The binder covers an exposed strand edge on a thioesterase from Sutterellaceae, along with a neighboring helix and nearby loops. It is an 82-residue minibinder whose fourth strand pairs with that edge. All structures and binding effects here are computed, not measured.

Target sequence: MCDAIYRYDITVGSESIDLLGHVNNREYLRWMEEAATAHAAGLGWSFENLKAIRRAWVAREHWIEYLMPAFEGERLALFTWVQNLRGAASLRRYALRRGDDLLMTGATEWVFVDYERRRPVLVTPEMRASFPRVAEDDPRLEALGIARCVRWSPAPAHRGGA

Starting binder, the first working design: SDEEEIERHKRQLIDQNEDFLRRLIGNEDAEILEMRSSMEGSEFRLYLRTEDGNVVLDAEIYKDDDGDFRQRVRIRFEWNPR

Here is the predicted structure of the unmutated complex.
């Protein structure tokens, strides 16, 4: 498994299926969080290791675009990678594939915090060095069919006064 | 109609996400202080305020080139200090 682009394999169980026979939309986000956690753990930054130093990653924002439904029994590959890591924040991206089909794209802004006070703290040089970054134009993304960015990107004035 | 499909997607988002949004705040037992939803055109917002923080879910419901409805979702958190 590539350390930079992490693959999280999923077999869709019946517990993920809503009353309409499709995967419940909340399951995609759960899978995203599981994949991010597994990726970080494999790089030496498990939840237990972070808790031991009174640190955690918390999501500030998720962006998700649902492109195709998934069904019970299907085998899916969720790819995740860190695009950038600056100060206390990490922008992590995701793409979910079923064979040749792209089912979902997403991103999360993760914030590194003091575990007990939920205040942002800077990522240490050791941690920054532990996470390979994958630039938006990295050719591996096109090669894997995962280069599509989620289309609801944050922008100044998003939602204006609404 | 398109309006009926958008309303169906709105109800689906509410029904599927209330308990989930509580869990994302980090306390699925947290007391809900305010829950509001609104829709303007094809955009839907669900606001949940709890004793531990707030979450805003924004969704855009749109029709792709094949005529199928799709969703984009943004979920934003504001945490209360502990």
């Amino acid at each position: 498994m590539c350390d930079a682009i992490y693959r999280y394999d999923i077999t869709v169980g019946s517990e993920s299926i809503d009353l309409l026979g499709h995967v419940n939309n909340r399951e995609y986000l759960r899978w995203m969080e599981e994949a991010a956690t597994a990726h970080a753990a494999g790089l030496g930054w498990s939840f237990e290791n972070l808790k031991a130093i009174r640190r955690a990653w918390v999501a500030r924002e998720h962006w998700i675009e649902y492109l195709m439904p998934a069904f019970e029994g299907e085998r899916l590959a969720l790819f995740t990678w860190v695009q950038n890591l600056r100060g206390a924040a990490s922008l992590r991206r995701y793409a979910l594939r079923r064979g040749d089909d792209l089912l979902m794209t997403g991103a999360t802004e993760w914030v590194f915090v003091d575990y007990e006070r939920r205040r942002p703290v800077l990522v240490t040089p050791e941690m920054r060095a532990s996470f390979p970054r994958v630039a938006e134009d990295d050719p591996r993304l096109e090669a894997l069919g995962i280069a599509r960015c989620v289309r609801w990107s944050p922008a100044p004035a998003h939602r204006g006064g609404a | 109609s398109d309006e009926e499909e958008i309303e169906r997607h709105k109800r689906q988002l509410i029904d599927q996400n209330e308990d989930f949004l509580r869990r994302l705040i980090g306390n699925e037992d947290a007391e809900i202080l305010e829950m509001r939803s609104s829709m303007e055109g094809s955009e839907f917002r669900l606001y949940l305020r709890t004793e531990d923080g707030n979450v805003v879910l924004d969704a855009e419901i749109y029709k792709d080139d094949d005529g199928d409805f799709r969703q984009r979702v943004r979920i934003r958190f504001e945490w209360n200090p502990r």

Swaps are always in the binder, and target residues are marked as such.

## Design 1

Q: Arg70, on strand 4, rests against target Leu67 and hydrogen-bonds to its backbone. Is the R70E variant predicted to bind more tightly than the working design?

A: No, less tightly. Glu70 still touches the leucine but loses the bond, and nearby target Glu65 probably repels it.

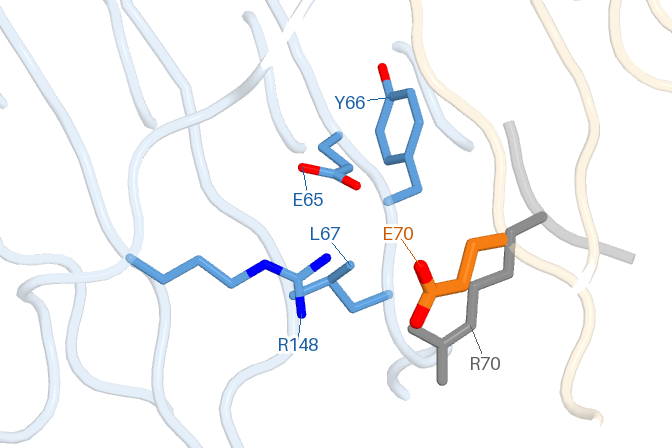
R70E near target Glu65 and Leu67, with the old side chain gray, the new one orange and target residues blue. The close-ups each come from a single predicted structure, whose polar contacts are dashed; the text goes by what most predictions agree on, which may be fewer bonds.

## Design 2

Q: Asp58 (strand 3) and Arg72 (strand 4) both touch target Trp152, and Arg72 forms a salt bridge with target Glu65. Is D58P/R72I a weaker or stronger partner?

A: Much weaker, by prediction. No reliable pose emerges, so contacts cannot explain it, though proline may disrupt the strand.

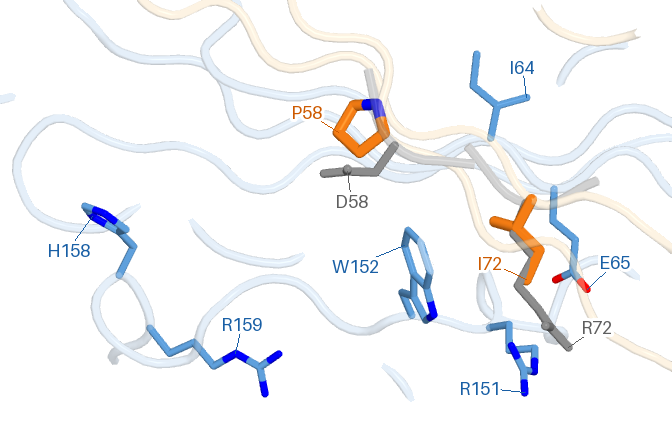
R72I and D58P with target Glu65, Arg151 and Trp152.

## Design 3

Q: Arg8 and Ile14, on helix 1, make no lasting target contact. Classify predicted binding after R8Y/I14T as increased, decreased or unchanged.

A: Greatly increased, and this becomes the working design. Tyr8 lies against target Leu20 and His22, hydrogen-bonding to the latter, while Thr14 stays off the interface. The added contact may help, but neither swap is tested alone here.

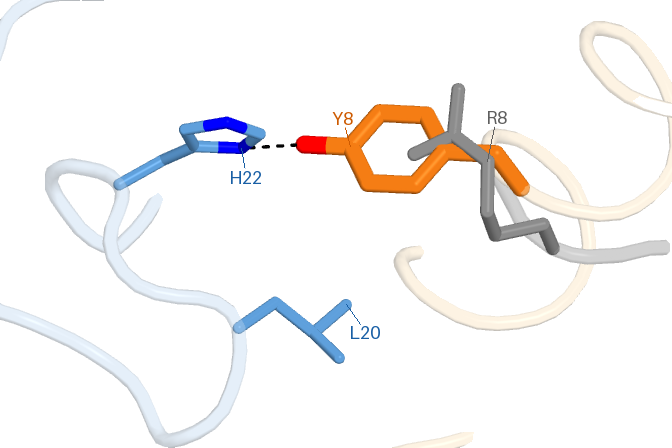
R8Y beside target Leu20 and His22, with the old binder laid onto the new pose.

## Design 4

Q: On strand 4, Gln71 hydrogen-bonds to target Asn25, and Ile75 leans on target His62. Is Q71M/I75L expected to keep, gain or lose binding?

A: Likely to lose a great deal. Backbone pairing survives and Leu75 still meets the histidine, but Met71 cannot replace the amide's hydrogen bond. That loss or leucine's different shape could be responsible.

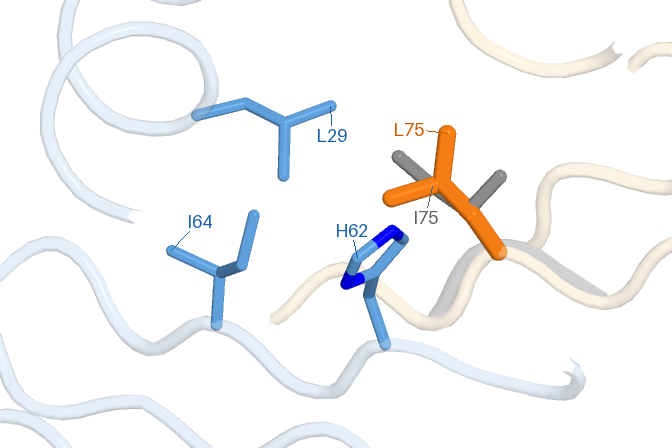
I75L with target Leu29, His62 and Ile64.

## Design 5

Q: Tyr8 touches target Leu20 and His22, Val73 (strand 4) target Tyr66, and Ile75 target His62; Arg23 (helix 2) has no steady partner. Does Y8W/R23K/V73I/I75E tighten predicted binding?

A: No, it loosens it greatly. Without a dependable pose the cause is uncertain, though burying a charge at position 75 could be costly.

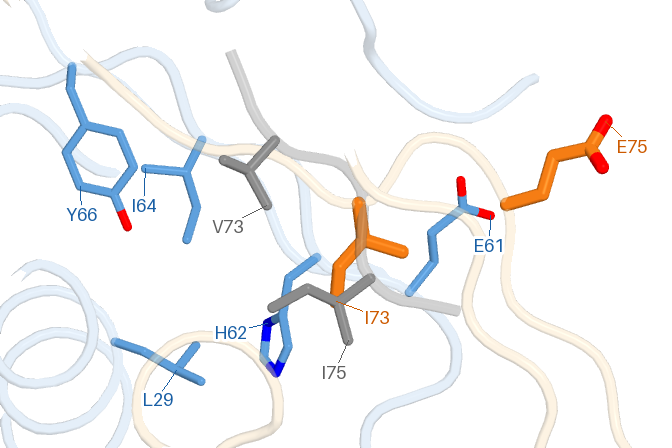
V73I and I75E laid onto the earlier design's pose, near target His62, Ile64 and Tyr66.

## Design 6

Q: Val73 touches target Tyr66 and pairs its backbone with target Ile64. Is V73W a weaker or stronger partner?

A: Stronger, the prediction suggests, and it becomes the working design. Trp73 keeps both contacts and reaches target Asn25 and Arg26, while binder Gln16 gains a backbone hydrogen bond to that arginine. The larger ring plausibly covers more surface.

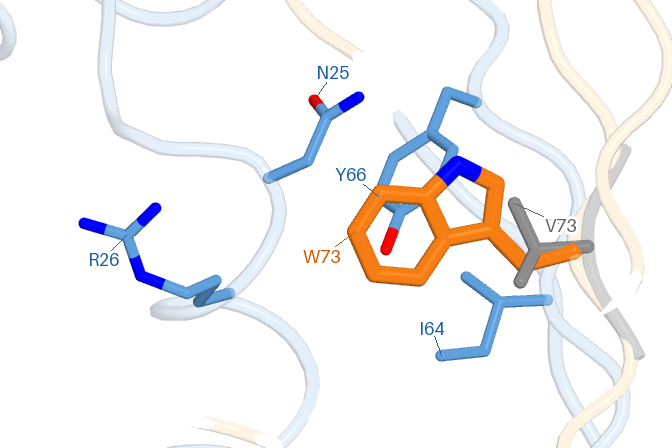
V73W among target Asn25, Arg26, Ile64 and Tyr66.

## Design 7

Q: Tyr62 (strand 3) and Arg72 bond to target Glu65, Arg70 touches target Leu67, and Arg74 (strand 4) salt-bridges target Glu61. Classify the computed effect of Y62W/R70H/R72K/R74I on binding.

A: Sharply decreased. Trp62 leaves the interface, Lys72 only grazes it, and Ile74 keeps contact without a charge. Losing these polar pairings probably outweighs the gains, which include bonds from His70 to the target backbone.

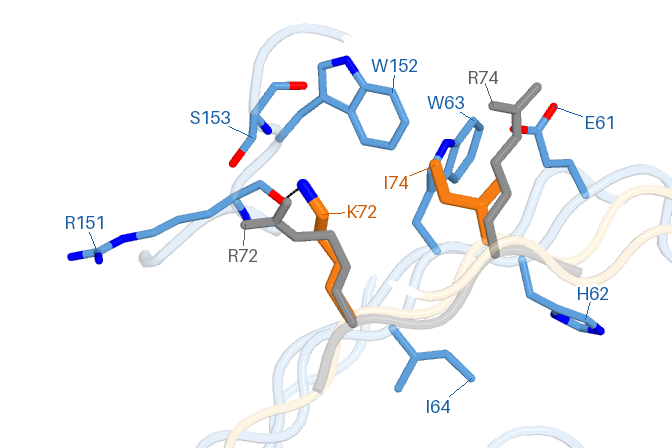
R74I and R72K near target Glu61, Trp63 and Arg151.

## Design 8

Q: Tyr62 and Arg72 engage target Glu65, Arg70 meets target Leu67, and loop residue Asn80 brushes target Arg118. Should Y62E/R70E/R72K/N80F keep, gain or lose binding?

A: It is expected to lose binding. Glu62 disengages, Lys72 forms no salt bridge, and Phe80 adds little. Target Glu65 thus loses two bonds and acquires Glu70 as a neighbor, a likely poor trade.

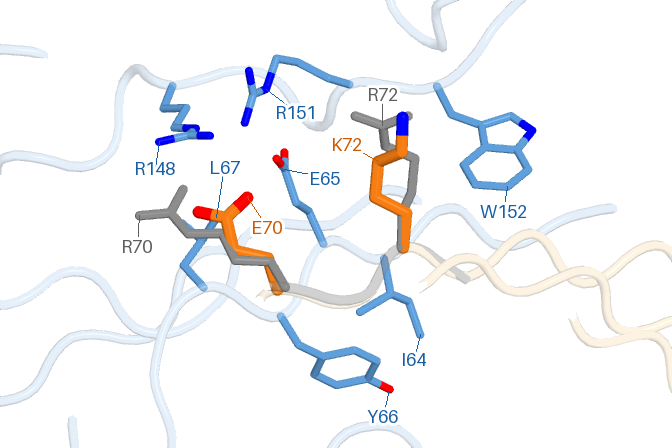
R72K and R70E around target Glu65, Leu67 and Arg151.

## Design 9

Q: Loop residue Gln16 has a backbone hydrogen bond with target Arg26. Is Q16M predicted to bind more tightly than the working design?

A: No, about as tightly, and the swap is not kept. Met16 has no stable contact, so the bond seems dispensable or offset by small gains elsewhere.

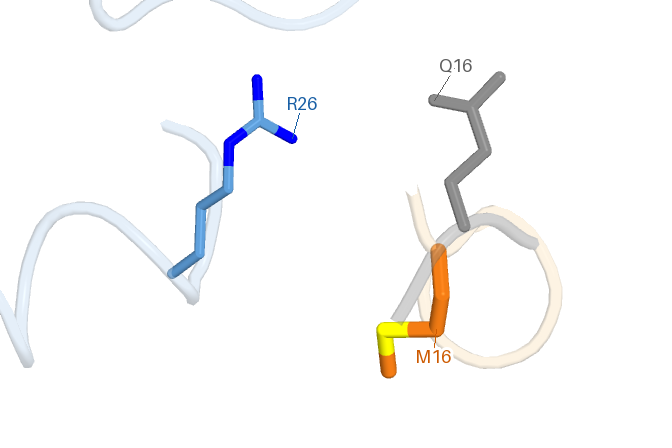
Q16M beside target Arg26.

## Design 10

Q: On helix 2, Phe20 covers target Arg26 and Leu29, and Leu24 also meets that leucine. Is F20I/L24F a weaker or stronger partner?

A: Weaker, as modelled. Ile20 retains only the arginine, while Phe24 touches target Leu29 and His62. A ring at position 24 apparently cannot stand in for one at 20.

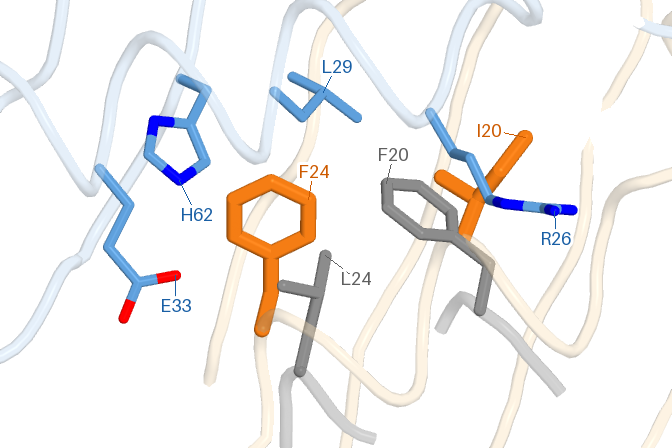
L24F and F20I with target Arg26, Leu29 and His62.

## Design 11

Q: F20W replaces the same ring over target Arg26 and Leu29. Is predicted binding increased, decreased or unchanged?

A: Essentially unchanged, so Phe20 stays. Trp20 touches the same pair, suggesting that either aromatic ring suffices.

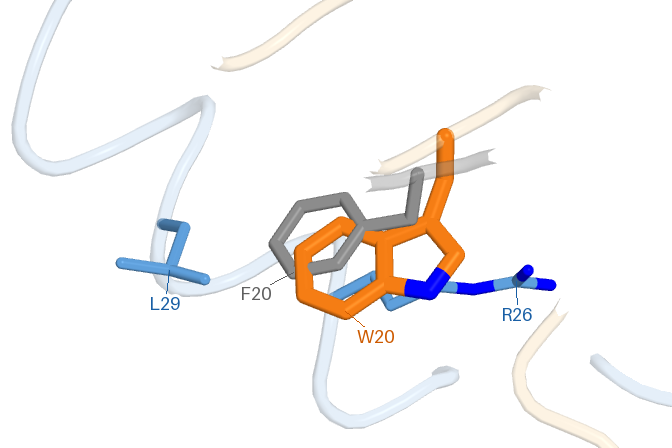
F20W against target Arg26 and Leu29.

## Design 12

Q: Arg72 salt-bridges target Glu65 but sits near the positive target Arg151. Is R72Q expected to keep, gain or lose binding?

A: Likely to keep it, and Arg72 stays. Gln72 hydrogen-bonds to target Arg151 instead, which, with less repulsion, may repay the lost bridge.

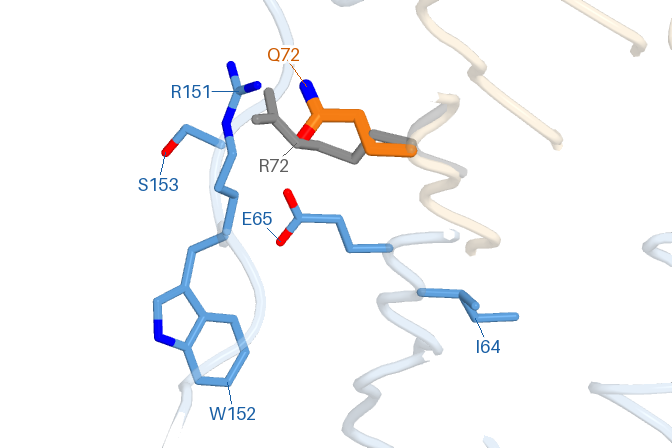
R72Q with target Glu65 and Arg151.

## Design 13

Q: Tyr8 contacts target Leu20 and hydrogen-bonds to target His22. Does the reversal Y8R tighten modelled binding?

A: No, it is about as tight, and Tyr8 stays. Arg8 loses these contacts, so they seem unnecessary in this background. Crediting tyrosine alone for design 3 would therefore be unsafe.

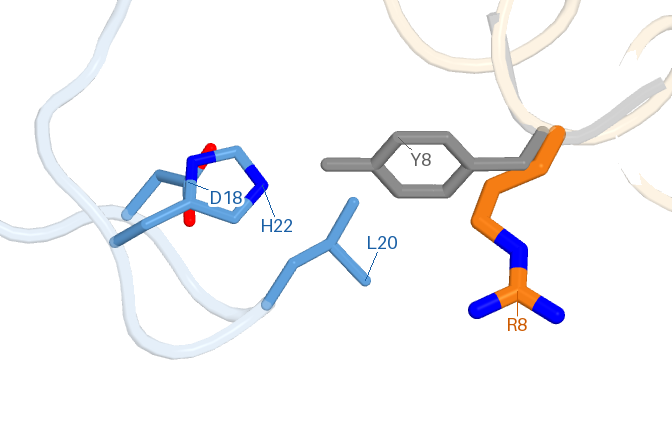
Y8R near target Asp18, Leu20 and His22.

## Design 14

Q: Tyr8 bonds to target His22, and Arg72 to target Glu65. Is Y8N/R72N a weaker or stronger partner?

A: Far weaker, by prediction. Asn8 loses contact, Asn72 merely touches the glutamate, and binder Gln12 loses a hydrogen bond to target Asn25. Since each position tolerates another swap, that indirect loss or asparagine's short reach may matter.

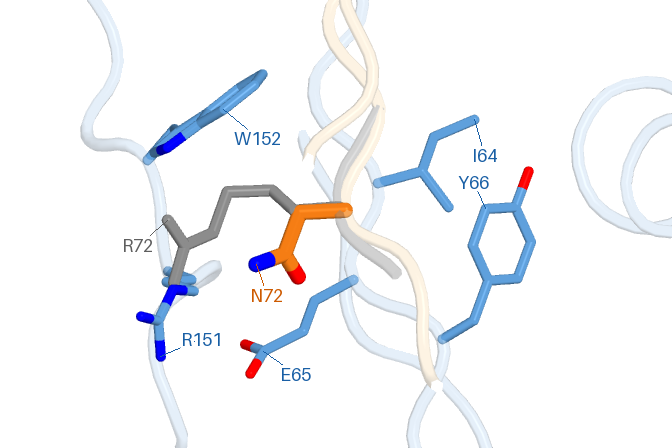
R72N near target Glu65 and Arg151.

## Design 15

Q: Gln12, on helix 1, hydrogen-bonds to target Asn25. Classify the predicted effect of Q12H on binding.

A: Greatly decreased. His12 touches target Leu20 instead. The rigid ring probably cannot reproduce the flexible amide's bonding geometry.

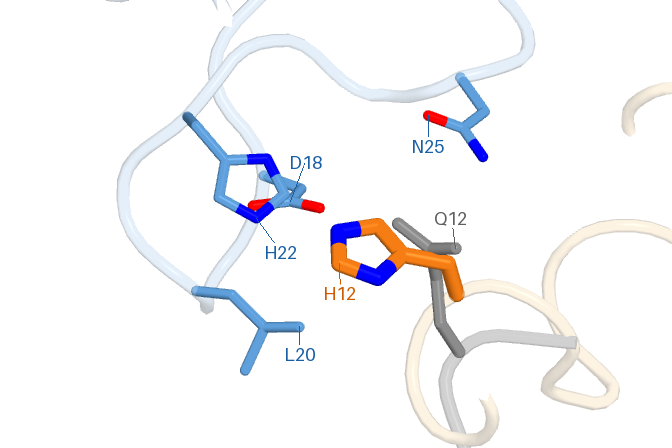
Q12H with target Leu20, His22 and Asn25.

## Design 16

Q: Tyr8, Arg72, Trp73 and Ile75 contact target His22, Glu65, Tyr66 and His62, respectively. Would Y8F/R72W/W73F/I75K keep, gain or lose binding?

A: A heavy loss is predicted. The binder shifts, Phe8 disengages, Lys75 retains only backbone pairing, and Gln12 loses its bond. Trp72 spreads over target Arg151 and Pro154, and Phe73 meets target Ile64 and Tyr66, apparently without compensating.

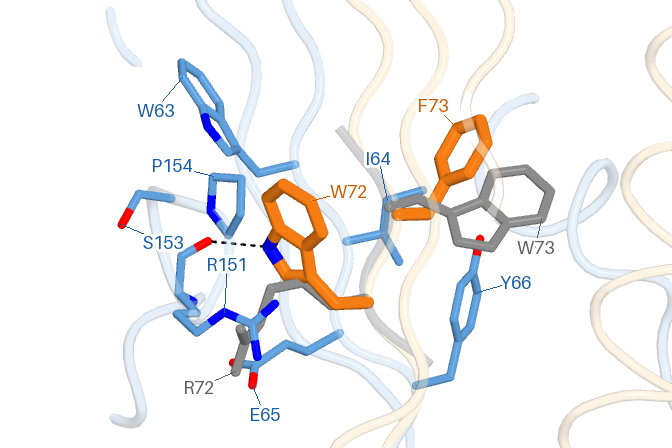
R72W and W73F with target Ile64, Tyr66, Arg151 and Pro154.

## Design 17

Q: His9 (helix 1) has no steady contact, and Ile25 (helix 2) grazes target Arg118. Trp73 covers target Asn25, Arg26 and Tyr66, while Trp79 (strand 4) touches target Val58 and Arg118 and bonds to the backbone of target Ala59. Does H9R/I25M/W73V/W79P tighten computed binding?

A: No, it is far looser. Arg9, Met25 and Pro79 lack lasting contacts, Val73 covers less, and Gln12 loses its bond. Proline may both empty the tryptophan's site and distort the strand, though its effect is not isolated.

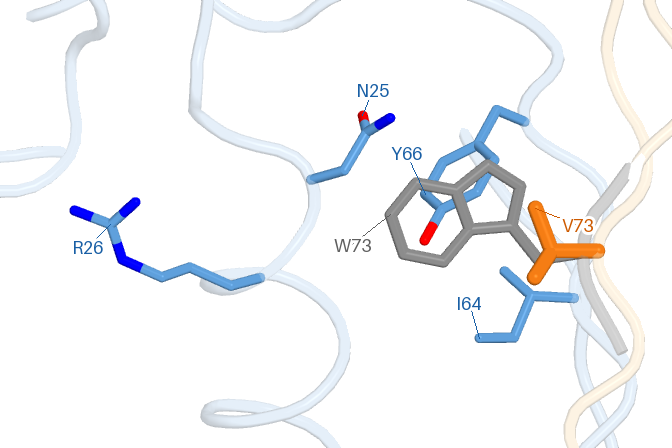
W73V with target Asn25, Arg26 and Tyr66.

## Design 18

Q: Gln16 bonds to target Arg26, which Trp73 covers along with target Asn25 and Tyr66. Val56 and Asp64 (strand 3) have no steady partners. Is Q16M/V56H/D64N/W73V a weaker or stronger partner?

A: Stronger, as computed, and it becomes the working design. Val73 keeps target Tyr66, Met16 skims the patch the tryptophan covered, and His56 and Asn64 stay off the interface. These contacts do not explain the gain.

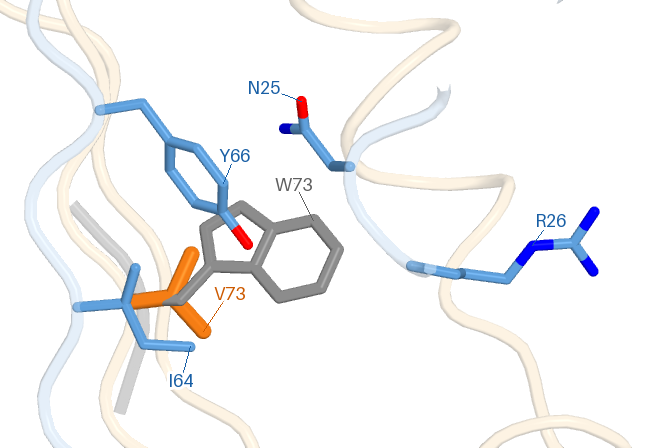
W73V beside target Asn25, Arg26, Ile64 and Tyr66.

## What the predictions favor

Design 18 is the best overall, with far stronger predicted binding than the start. It carries R8Y, I14T, Q16M, V56H and D64N.

Final sequence: SDEEEIEYHKRQLTDMNEDFLRRLIGNEDAEILEMRSSMEGSEFRLYLRTEDGNVHLDAEIYKNDDGDFRQRVRIRFEWNPR

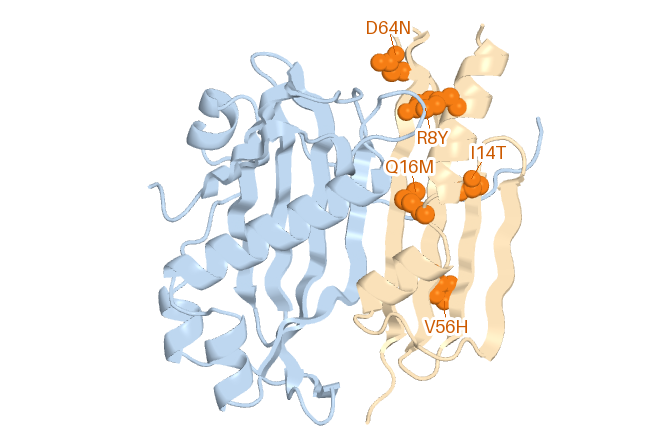
The final complex, with the target pale blue, the binder pale orange and side chains that differ from the start as orange spheres.

The modelled interface rests on backbone pairing between binder positions 71, 73, 75 and 77 and the target's edge strand. The clearest side-chain preference is Gln12, whose amide bonds to target Asn25. The predictions also favor keeping polar Gln71, hydrophobic Ile75 and aromatic Trp79, although that evidence comes from combined swaps.

An aromatic residue at position 20 suits target Arg26 and Leu29, and position 73 takes valine or tryptophan depending on the other swaps present. Tyr8 and Thr14 help as a pair, yet the tyrosine is later replaceable. Facing target Glu61 and Glu65, the predictions favor positive or hydrogen-bonding partners: Tyr62, Arg74, and arginine at 72, where glutamine also serves by reaching target Arg151.

They disfavor an acid at position 70 and histidine at 12. With less certainty, they also argue against a charge at 75 and proline in the binder's strands.